Engineer: The target is a bacterial C-methyltransferase domain-containing protein, possibly just one domain of it.

Target sequence: MNSFMESLRDVERKVDHLLKAQRIVIFGASSGGLQALEMLNNLNKSPSFFTDNDQGKWEKYVNGIRVVPPTELKVIDPDVIIIGSKVYEDEMMEQLSSYGLRDRAYSLDFLELLLMGKFLSRLFEKLR

Starting minibinder: MSLKEDLKRLKKNREKLERKIEEAIKRYDSFEAVMKDYREENADDDDDDAEELEEPASSQFFVQYRALLQLFALVEKLIEILEERIKKQ

In silico complex, binder last:
């Protein structure tokens, strides 16, 4: 087996994990987080919470979804965490790693490509 | 969704893929410059003192870049097919 085949299996596992996820948190309650929310809705998924490092957002609601402190993530124990920022993605991933949650994190780009792939697959079948 | 709506969405997806590919090329150029310097320092000493290198991010980059190009080619092909079908309606 080569590294290409291992990478494909990893993608398949991540897709399956995301599609089975029940408790989803979006990290970042700003424009990137709203983009993530829209993409999740297109996958028929709803996040349980937002989280954000900005203390001013804690316990407020964004689109009807509560924003929690990131320190609560270990107790919440989400299945999936969506990184709601391209700009701060690396820093946010590192922060999640310090909580032991890095392996549950998904980028905005991953979601975008997943949605694109689903659309292309449907279109291909439609045009067969 | 109508074929015309599908076509519009495909064209938006093509634009997104173009931006991602451009970003990937820029990252590759920066990465390749680093790897070129590394290879030049180590190219002539290859037997007993071979360094154990972990496979670099380059292999993950090539998989990601190749996937982007494959998606772009698929989008391009589907646009062509859809435009022909719309003309025949």
């Amino acid at each position: 087996m080569n590294s290409f085949m291992e990478s494909l299996r990893d993608v398949e596992r991540k897709v399956d994990h995301l599609l089975k996820a029940q408790r989803i948190v979006i990290f970042g309650a700003s424009s990137g987080g709203l983009q993530a929310l829209e993409m999740l809705n297109n996958l028929n998924k709803s996040p349980s919470f937002f989280t954000d490092n900005d203390q001013g957002k804690w316990e407020k609601y964004v689109n009807g979804i509560r924003v929690v402190p990131p320190t609560e993530l270990k107790v919440i124990d989400p299945d999936v965490i969506i990184i709601g920022s391209k700009v701060y993605e690396d820093e946010m991933m590192e922060q999640l790693s310090s909580y032991g949650l890095r392996d549950r994190a998904y980028s905005l780009d991953f979601l975008e490509l997943l949605l694109m792939g689903k659309f292309l697959s449907r279109l291909f079948e439609k045009l067969r | 969704m109508s074929l015309k709506e599908d076509l519009k969405r495909l064209k938006k997806n093509r634009e997104k893929l173009e931006r991602k590919i451009e970003e990937a090329i820029k990252r590759y150029d920066s990465f390749e410059a680093v790897m070129k310097d590394y290879r030049e320092e180590n190219a002539d000493d290859d037997d007993d003192d071979a360094e154990e290198l972990e496979e670099p991010a380059s292999s993950q980059f090539f998989v990601q870049y190749r996937a982007l190009l494959q998606l772009f080619a698929l989008v391009e092909k589907l646009i062509e097919i859809l435009e022909e079908r719309i003309k025949k309606q």

Analyst: All structures here are predicted, and every verdict on binding is computed from them rather than measured.

Engineer: What happens with Lys20Ser in the binder's first helix and Arg85Ile in its second?

Analyst: That candidate is predicted to bind far worse than the start. Binder Lys20 forms salt bridges with target Asp109 and Glu112 and rests on Leu113, though it sits near the like-charged Lys86. Binder Arg85 lies against target Leu127 and hydrogen-bonds to its backbone. With the swaps, no reliable binding arrangement emerges. Serine cannot form those salt bridges, nor isoleucine that hydrogen bond, so either could be responsible.

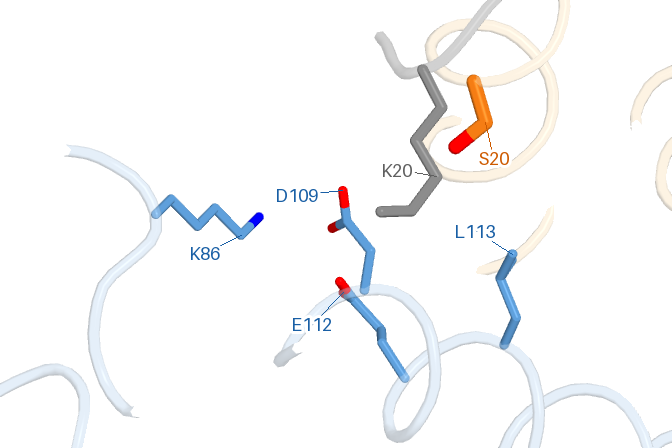
Lys20Ser is overlaid on the earlier pose, with the old side chain gray, the new one orange, and target Lys86, Asp109, Glu112 and Leu113 blue. The close-ups each come from a single predicted structure, whose polar contacts are dashed; some don't hold up in repeat predictions, and the text doesn't count them.

Engineer: How about Leu10Ala with Leu17Val, both in the first helix?

Analyst: By the model, this is much less likely to bind than the start. Binder Leu10 touches target Phe119 and Leu123, while binder Leu17 meets target Met116. The candidate cannot be placed with confidence. Both replacements are nonpolar but smaller, which suggests that reach matters at one or both positions.

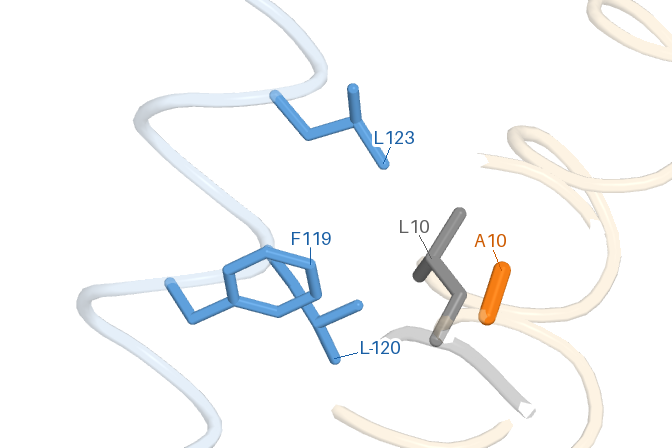
Leu10Ala is shown with target Phe119, Leu120 and Leu123.

Engineer: What does Arg85Gln do, near the end of the second helix?

Analyst: It is predicted to weaken binding greatly. Arginine's packing and hydrogen bond at target Leu127 give way to an uncertain pose. Glutamine can donate hydrogen bonds too, so arginine's length or charge may be what counts.

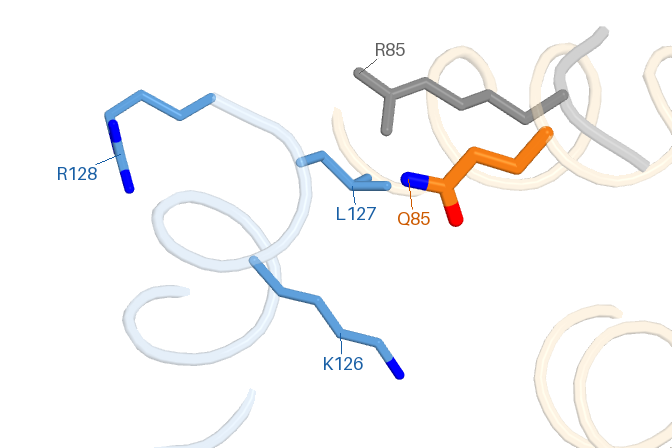
Arg85Gln is overlaid on the earlier pose beside target Lys126, Leu127 and Arg128.

Engineer: And Leu17Ile alone?

Analyst: It comes out behind the start in the prediction. Isoleucine still meets target Met116, but the binder shifts. Its Glu23 ends up near the like-charged target Asp109, and its Val63 leaves target Ser7. Isoleucine branches closer to the backbone than leucine, so shape seems to matter here as well as greasiness.

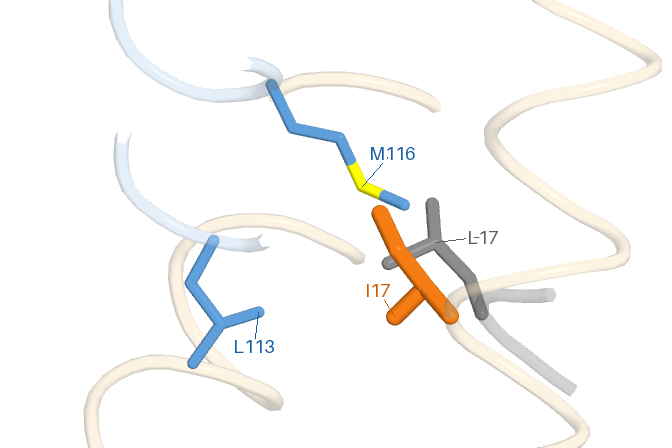
Leu17Ile appears with target Leu113 and Met116.

Engineer: What about Leu74Gln and Val75Met, neighbours in the second helix?

Analyst: The pair is predicted to be harmful. Both original side chains rest on target Leu120. Methionine keeps that contact, but glutamine only grazes target Leu120 and Phe124. Elsewhere, binder Arg27 gains a salt bridge to target Asp90, and binder Leu17 loses target Met116. Poorer nonpolar packing may outweigh the new bridge, though neither swap can be singled out.

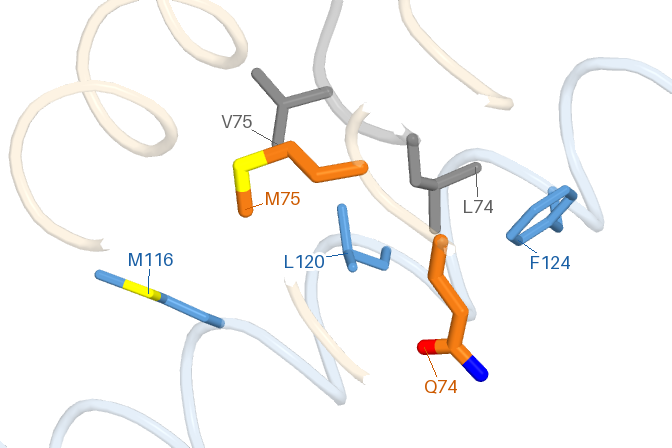
Leu74Gln and Val75Met are shown with target Met116, Leu120 and Phe124.

Engineer: How do Arg9Tyr and Lys16Asn fare in the first helix?

Analyst: This candidate is predicted to bind worse than the start. Tyrosine keeps arginine's contact with target Phe119 and removes a positive charge near target Arg122, but asparagine gives up lysine's salt bridge to target Glu112. The pose moves, so that binder Gln64 hydrogen-bonds to target Ser107 and binder Leu74 reaches target Phe4 and Leu8. Meanwhile binder Leu10 and Val63 lose target Phe119 and Ser7, respectively. The missing bridge is one plausible cause among these changes.

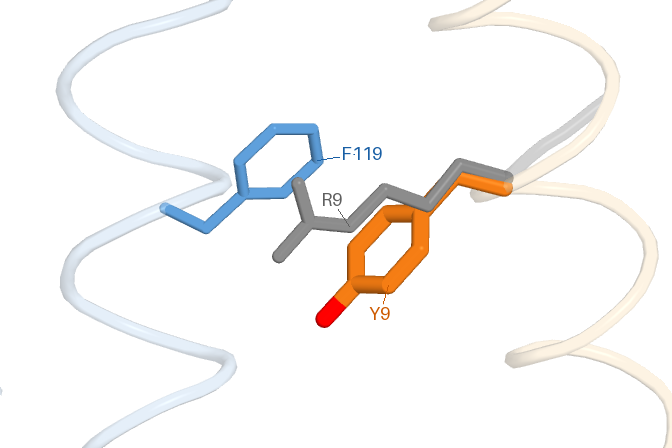
Arg9Tyr is shown by target Phe119, with the old binder overlaid on the new pose.

Engineer: What about Leu82Lys in the second helix?

Analyst: It falls far behind in the prediction. Leucine sits against target Leu123 and Leu127, whereas the lysine version finds no dependable pose. Burying a charge between those greasy side chains is probably costly.

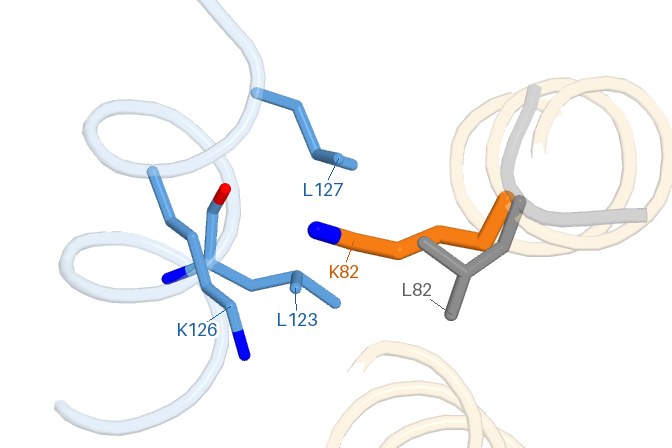
Leu82Lys is overlaid on the earlier pose near target Leu123, Lys126 and Leu127.

Engineer: And Leu17Lys?

Analyst: Predicted binding is far worse. The leucine's fit against target Met116 is replaced by an unreliable placement. Target Glu112 is nearby, but apparently does not compensate for putting a charge at this nonpolar contact.

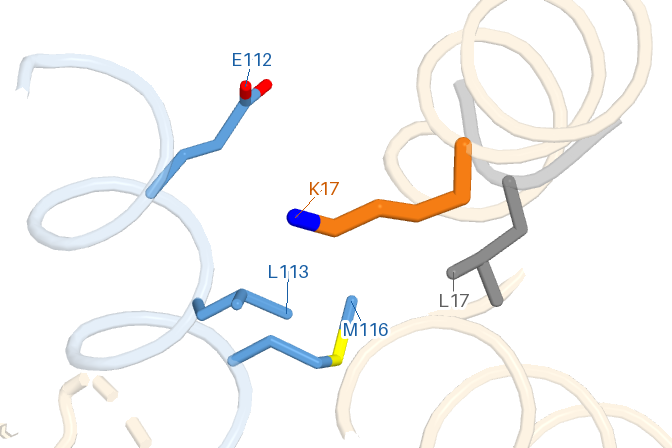
Leu17Lys appears with target Glu112, Leu113 and Met116.

Engineer: What comes of Leu10Trp with Leu74Gly, one in each helix?

Analyst: Together they are predicted to be very harmful. Binder Leu10 covers target Phe119 and Leu123, and binder Leu74 covers target Leu120, but the candidate has no trustworthy pose. Tryptophan may crowd its site, while glycine removes a side chain and can loosen a helix. Either could account for the result.

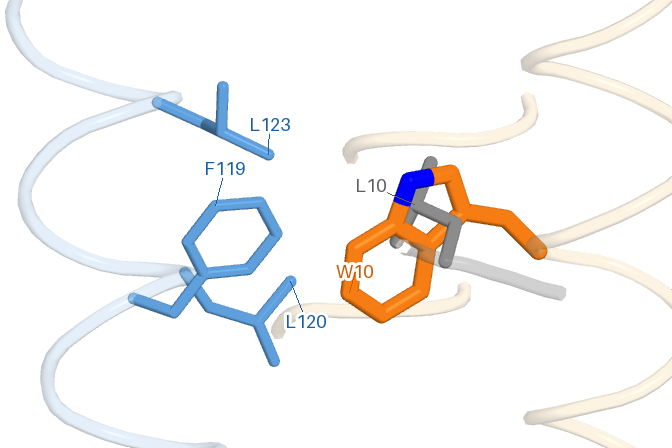
Leu10Trp is shown with target Phe119, Leu120 and Leu123.

Engineer: How about Gln60Asp and Val75Gln in the second helix?

Analyst: The model makes this less likely to bind than the start. Binder position 60 has no stable contact before or after, and glutamine at 75 still touches target Leu120. However, binder Asn13 loses target Met116, and binder Val63 loses target Ser7. A polar amide may suit Leu120 less well than valine does, but the contacts do not settle the cause.

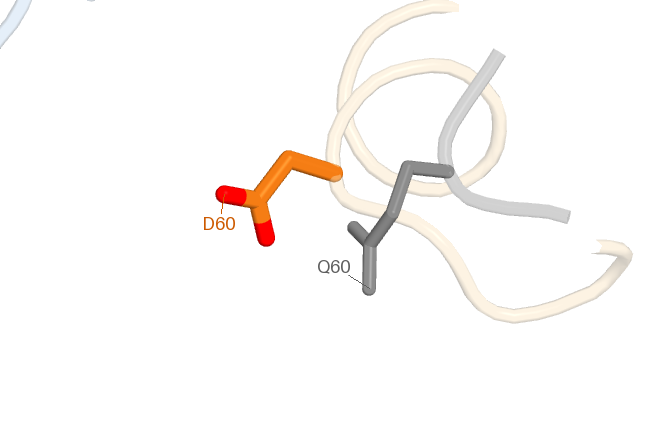
Gln60Asp is shown with the old binder overlaid on the new pose and no target residue close enough to draw.

Engineer: What does Leu17Asp do?

Analyst: It is predicted to weaken binding sharply. Leucine's contact with target Met116 gives way to no convincing pose at all. Aspartate is short, charged and a poor helix former. With lysine and isoleucine also behind, this position seems to favor both the nonpolar character and the shape of leucine.

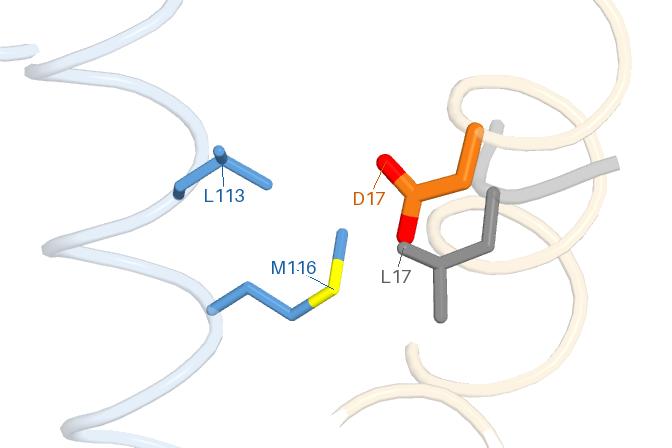
Leu17Asp is overlaid on the earlier pose beside target Leu113 and Met116.

Engineer: And Arg85Pro?

Analyst: That candidate is far less likely to bind, by the model. Arginine's hold on target Leu127 is gone, and the binder's placement is uncertain. Proline can disrupt a helix, but glutamine also does badly here, so losing arginine may be explanation enough.

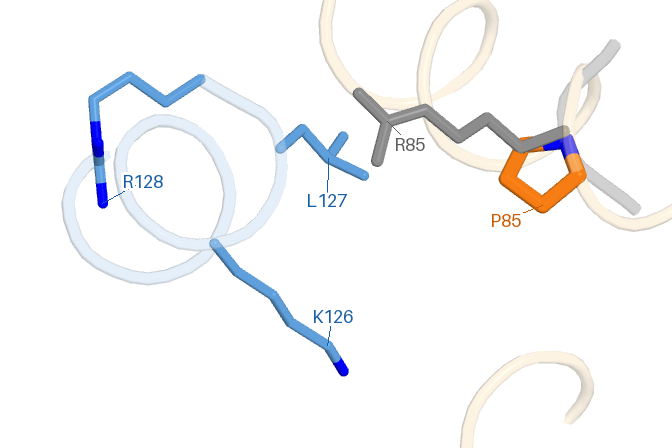
Arg85Pro is overlaid on the earlier pose with target Lys126, Leu127 and Arg128.

Engineer: What about Leu3Glu, at the beginning of the first helix?

Analyst: It is predicted to be harmless, about level with the start, which remains the running best. Leucine only brushes target Lys126 and Leu127, and glutamate brushes just Leu127, so the position looks peripheral. Binder Met1 loses its backbone hydrogen bond to target Lys126, binder Val63 leaves target Ser7, and binder Arg85 loses its hydrogen bond to target Leu127. That bond alone therefore probably does not explain arginine's value.

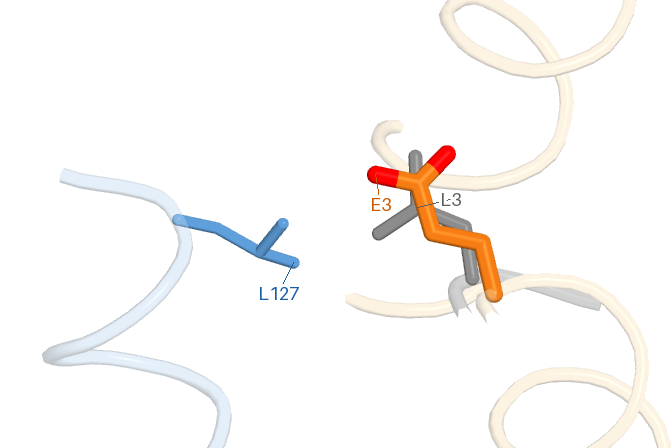
Leu3Glu is shown by target Leu127, with the old binder overlaid on the new pose.

Engineer: How does Leu74Arg fare?

Analyst: It is predicted to bind better than the start and becomes the running best. Arginine keeps leucine's packing against target Leu120 and adds hydrogen bonds to target Ser121 and the backbone of Gly117. Its long carbon stem seems to stand in for leucine while its tip reaches polar partners. The earlier glutamine, in a paired swap, hardly reaches Leu120, and glycine has nothing to reach with.

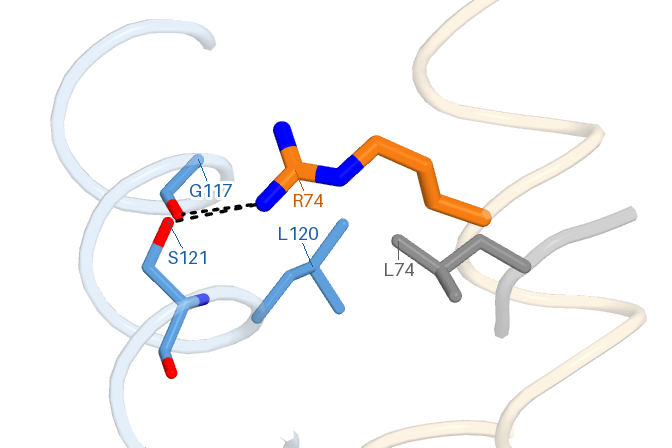
Leu74Arg appears with target Gly117, Leu120 and Ser121.

Engineer: With Arg74 carried forward, what does Arg66Ala do in the second helix?

Analyst: It comes out ahead in the prediction and joins the running best. Arginine touches target Phe4, whereas alanine nestles against Phe4, Ser7 and Leu8. Binder Phe62 also gains target Met1, and binder Gln70 gains target Leu8. A small, helix-friendly side chain probably lets the two surfaces sit closer.

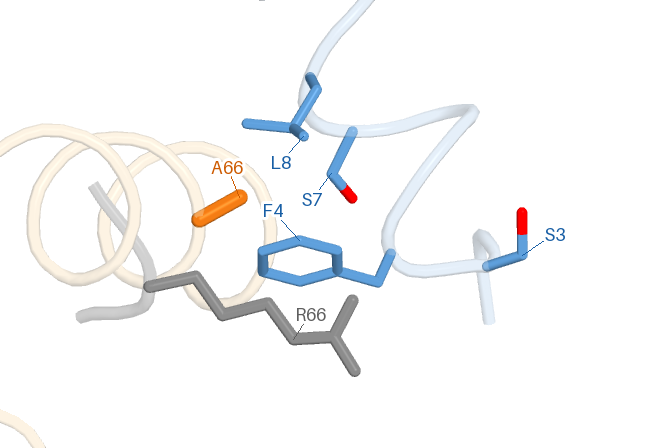
Arg66Ala is shown with target Ser3, Phe4, Ser7 and Leu8.

Engineer: On that design, what about Leu68Pro in the same helix?

Analyst: It is predicted to bind far worse than the running best. Leucine rests on target Leu113, but proline has no lasting contact, and the pose shifts. Binder Phe62 trades target Met1 for Leu8 and Val11, binder Val63 meets target Asp109, and binder Ala66 and Gln70 lose target Leu8. Proline lacks the backbone hydrogen that a helix uses for bonding, so distortion may add to the lost packing.

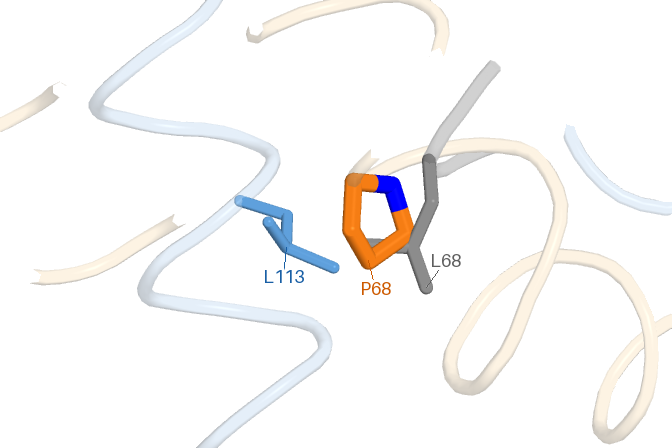
Leu68Pro appears beside target Leu113.

Engineer: What happens with Asp6Asn in the first helix and Gln64Ile in the second?

Analyst: The pair is predicted to strengthen binding, and both swaps enter the running best. Asparagine stays against target Leu123 but gives up aspartate's salt bridge to target Lys126. Where binder Gln64 has no stable partner, isoleucine fits against target Asp109, Phe110 and Leu113. Binder Gln60 also gains a hydrogen bond to the backbone of target Ala105, and binder Val63 reaches target Phe110. The added nonpolar packing is a plausible reason, but neither swap is seen alone.

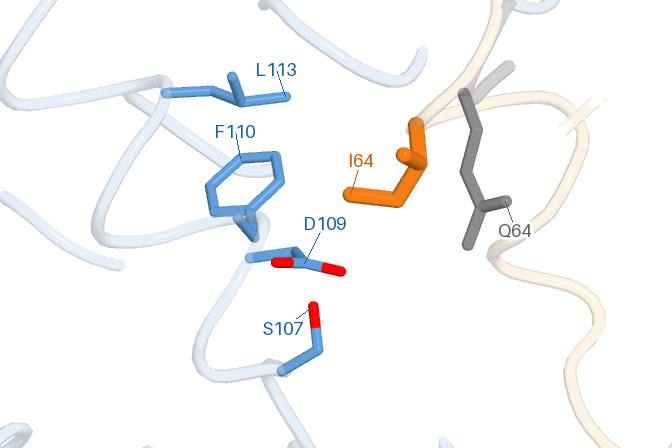
Gln64Ile is shown with target Ser107, Asp109, Phe110 and Leu113.

Engineer: And Leu53Arg, in the loop between the helices?

Analyst: Predicted binding is about unchanged, so the running best stays. Neither side chain holds on to the target, which probably explains the tolerance. Binder Gln60 loses its hydrogen bond to target Ala105 at no evident cost.

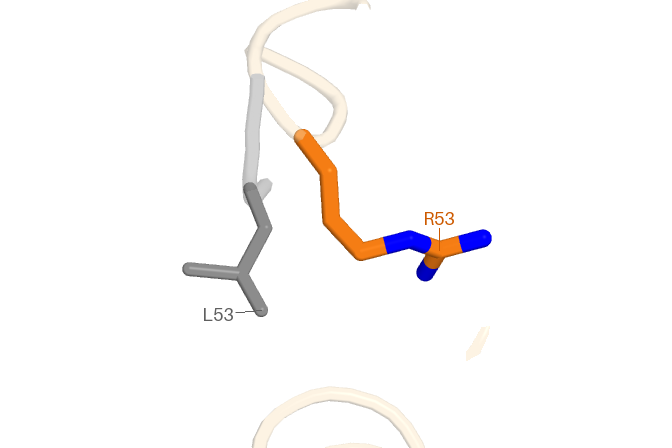
Leu53Arg is shown with the old binder overlaid on the new pose and no target residue near enough to draw.

Engineer: How about Ser59His with Val63Ile, early in the second helix?

Analyst: They come out about level in the prediction and are not kept. Binder position 59 goes from grazing target Arg102 to grazing Asp10. Position 63 moves from target Val11 and Phe110 to Asp10 and Lys14. Binder Gln60 loses its bond to target Ala105, and binder Ile64 loses target Asp109 and Leu113. The contacts do not explain why these losses matter so little.

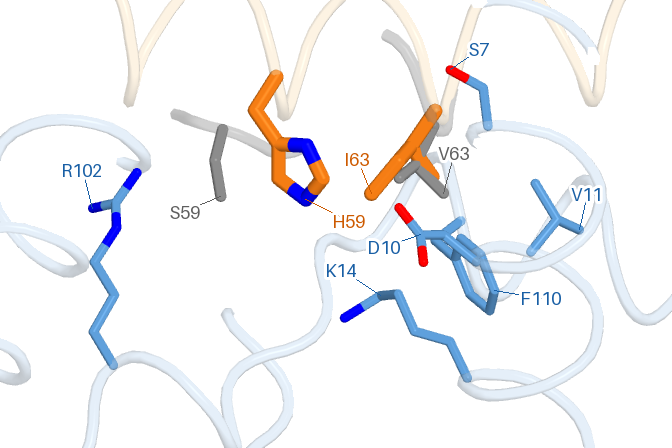
Val63Ile and Ser59His appear with target Ser7, Asp10, Val11, Lys14, Arg102 and Phe110.

Engineer: Which design is best overall?

Analyst: The one carrying Asp6Asn, Gln64Ile, Arg66Ala and Leu74Arg. It is predicted to bind far better than the start, with a confidently modelled interface.

Final sequence: MSLKENLKRLKKNREKLERKIEEAIKRYDSFEAVMKDYREENADDDDDDAEELEEPASSQFFVIYAALLQLFARVEKLIEILEERIKKQ

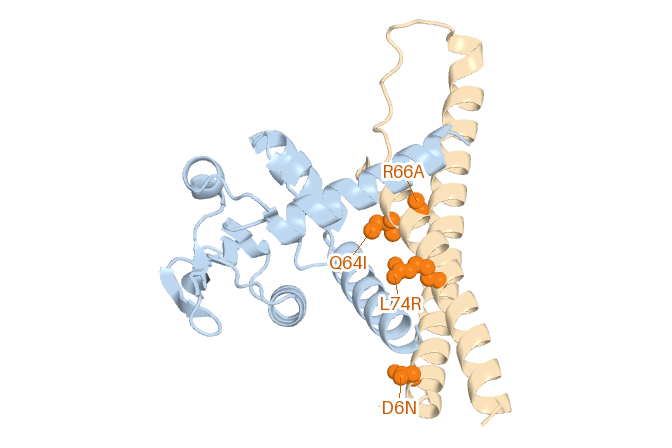
The whole final complex is shown with the target pale blue, the binder pale orange, and side chains that differ from the start as orange spheres.

Engineer: So what does this target want from a binder?

Analyst: The predictions favor nonpolar side chains along the target's helical stripe of Leu113, Met116, Leu120, Leu123 and Leu127. Single swaps support leucine at binder positions 17, 68 and 82. Binder Leu10 and Val75 are supported only by paired swaps, and Leu71 and Leu78 only by their contacts.

Along that stripe, long positive side chains are favored where they find partners. Binder Arg74 covers target Leu120 while bonding to Gly117 and Ser121, and binder Arg85 lies against target Leu127. Binder Lys20 pairs with target Asp109 and Glu112, though its contribution is not isolated.

Facing target Phe4, Ser7 and Leu8, binder position 66 does better in the model with a small alanine than with arginine. Isoleucine at binder 64, beside target Phe110, is favored in company with asparagine at 6. Binder positions 3 and 53, which have little or no contact, each tolerate the charge tried there.

The predictions argue against either charge or early branching at binder 17, lysine at 82, shorter replacements for Arg85, and proline in the second helix.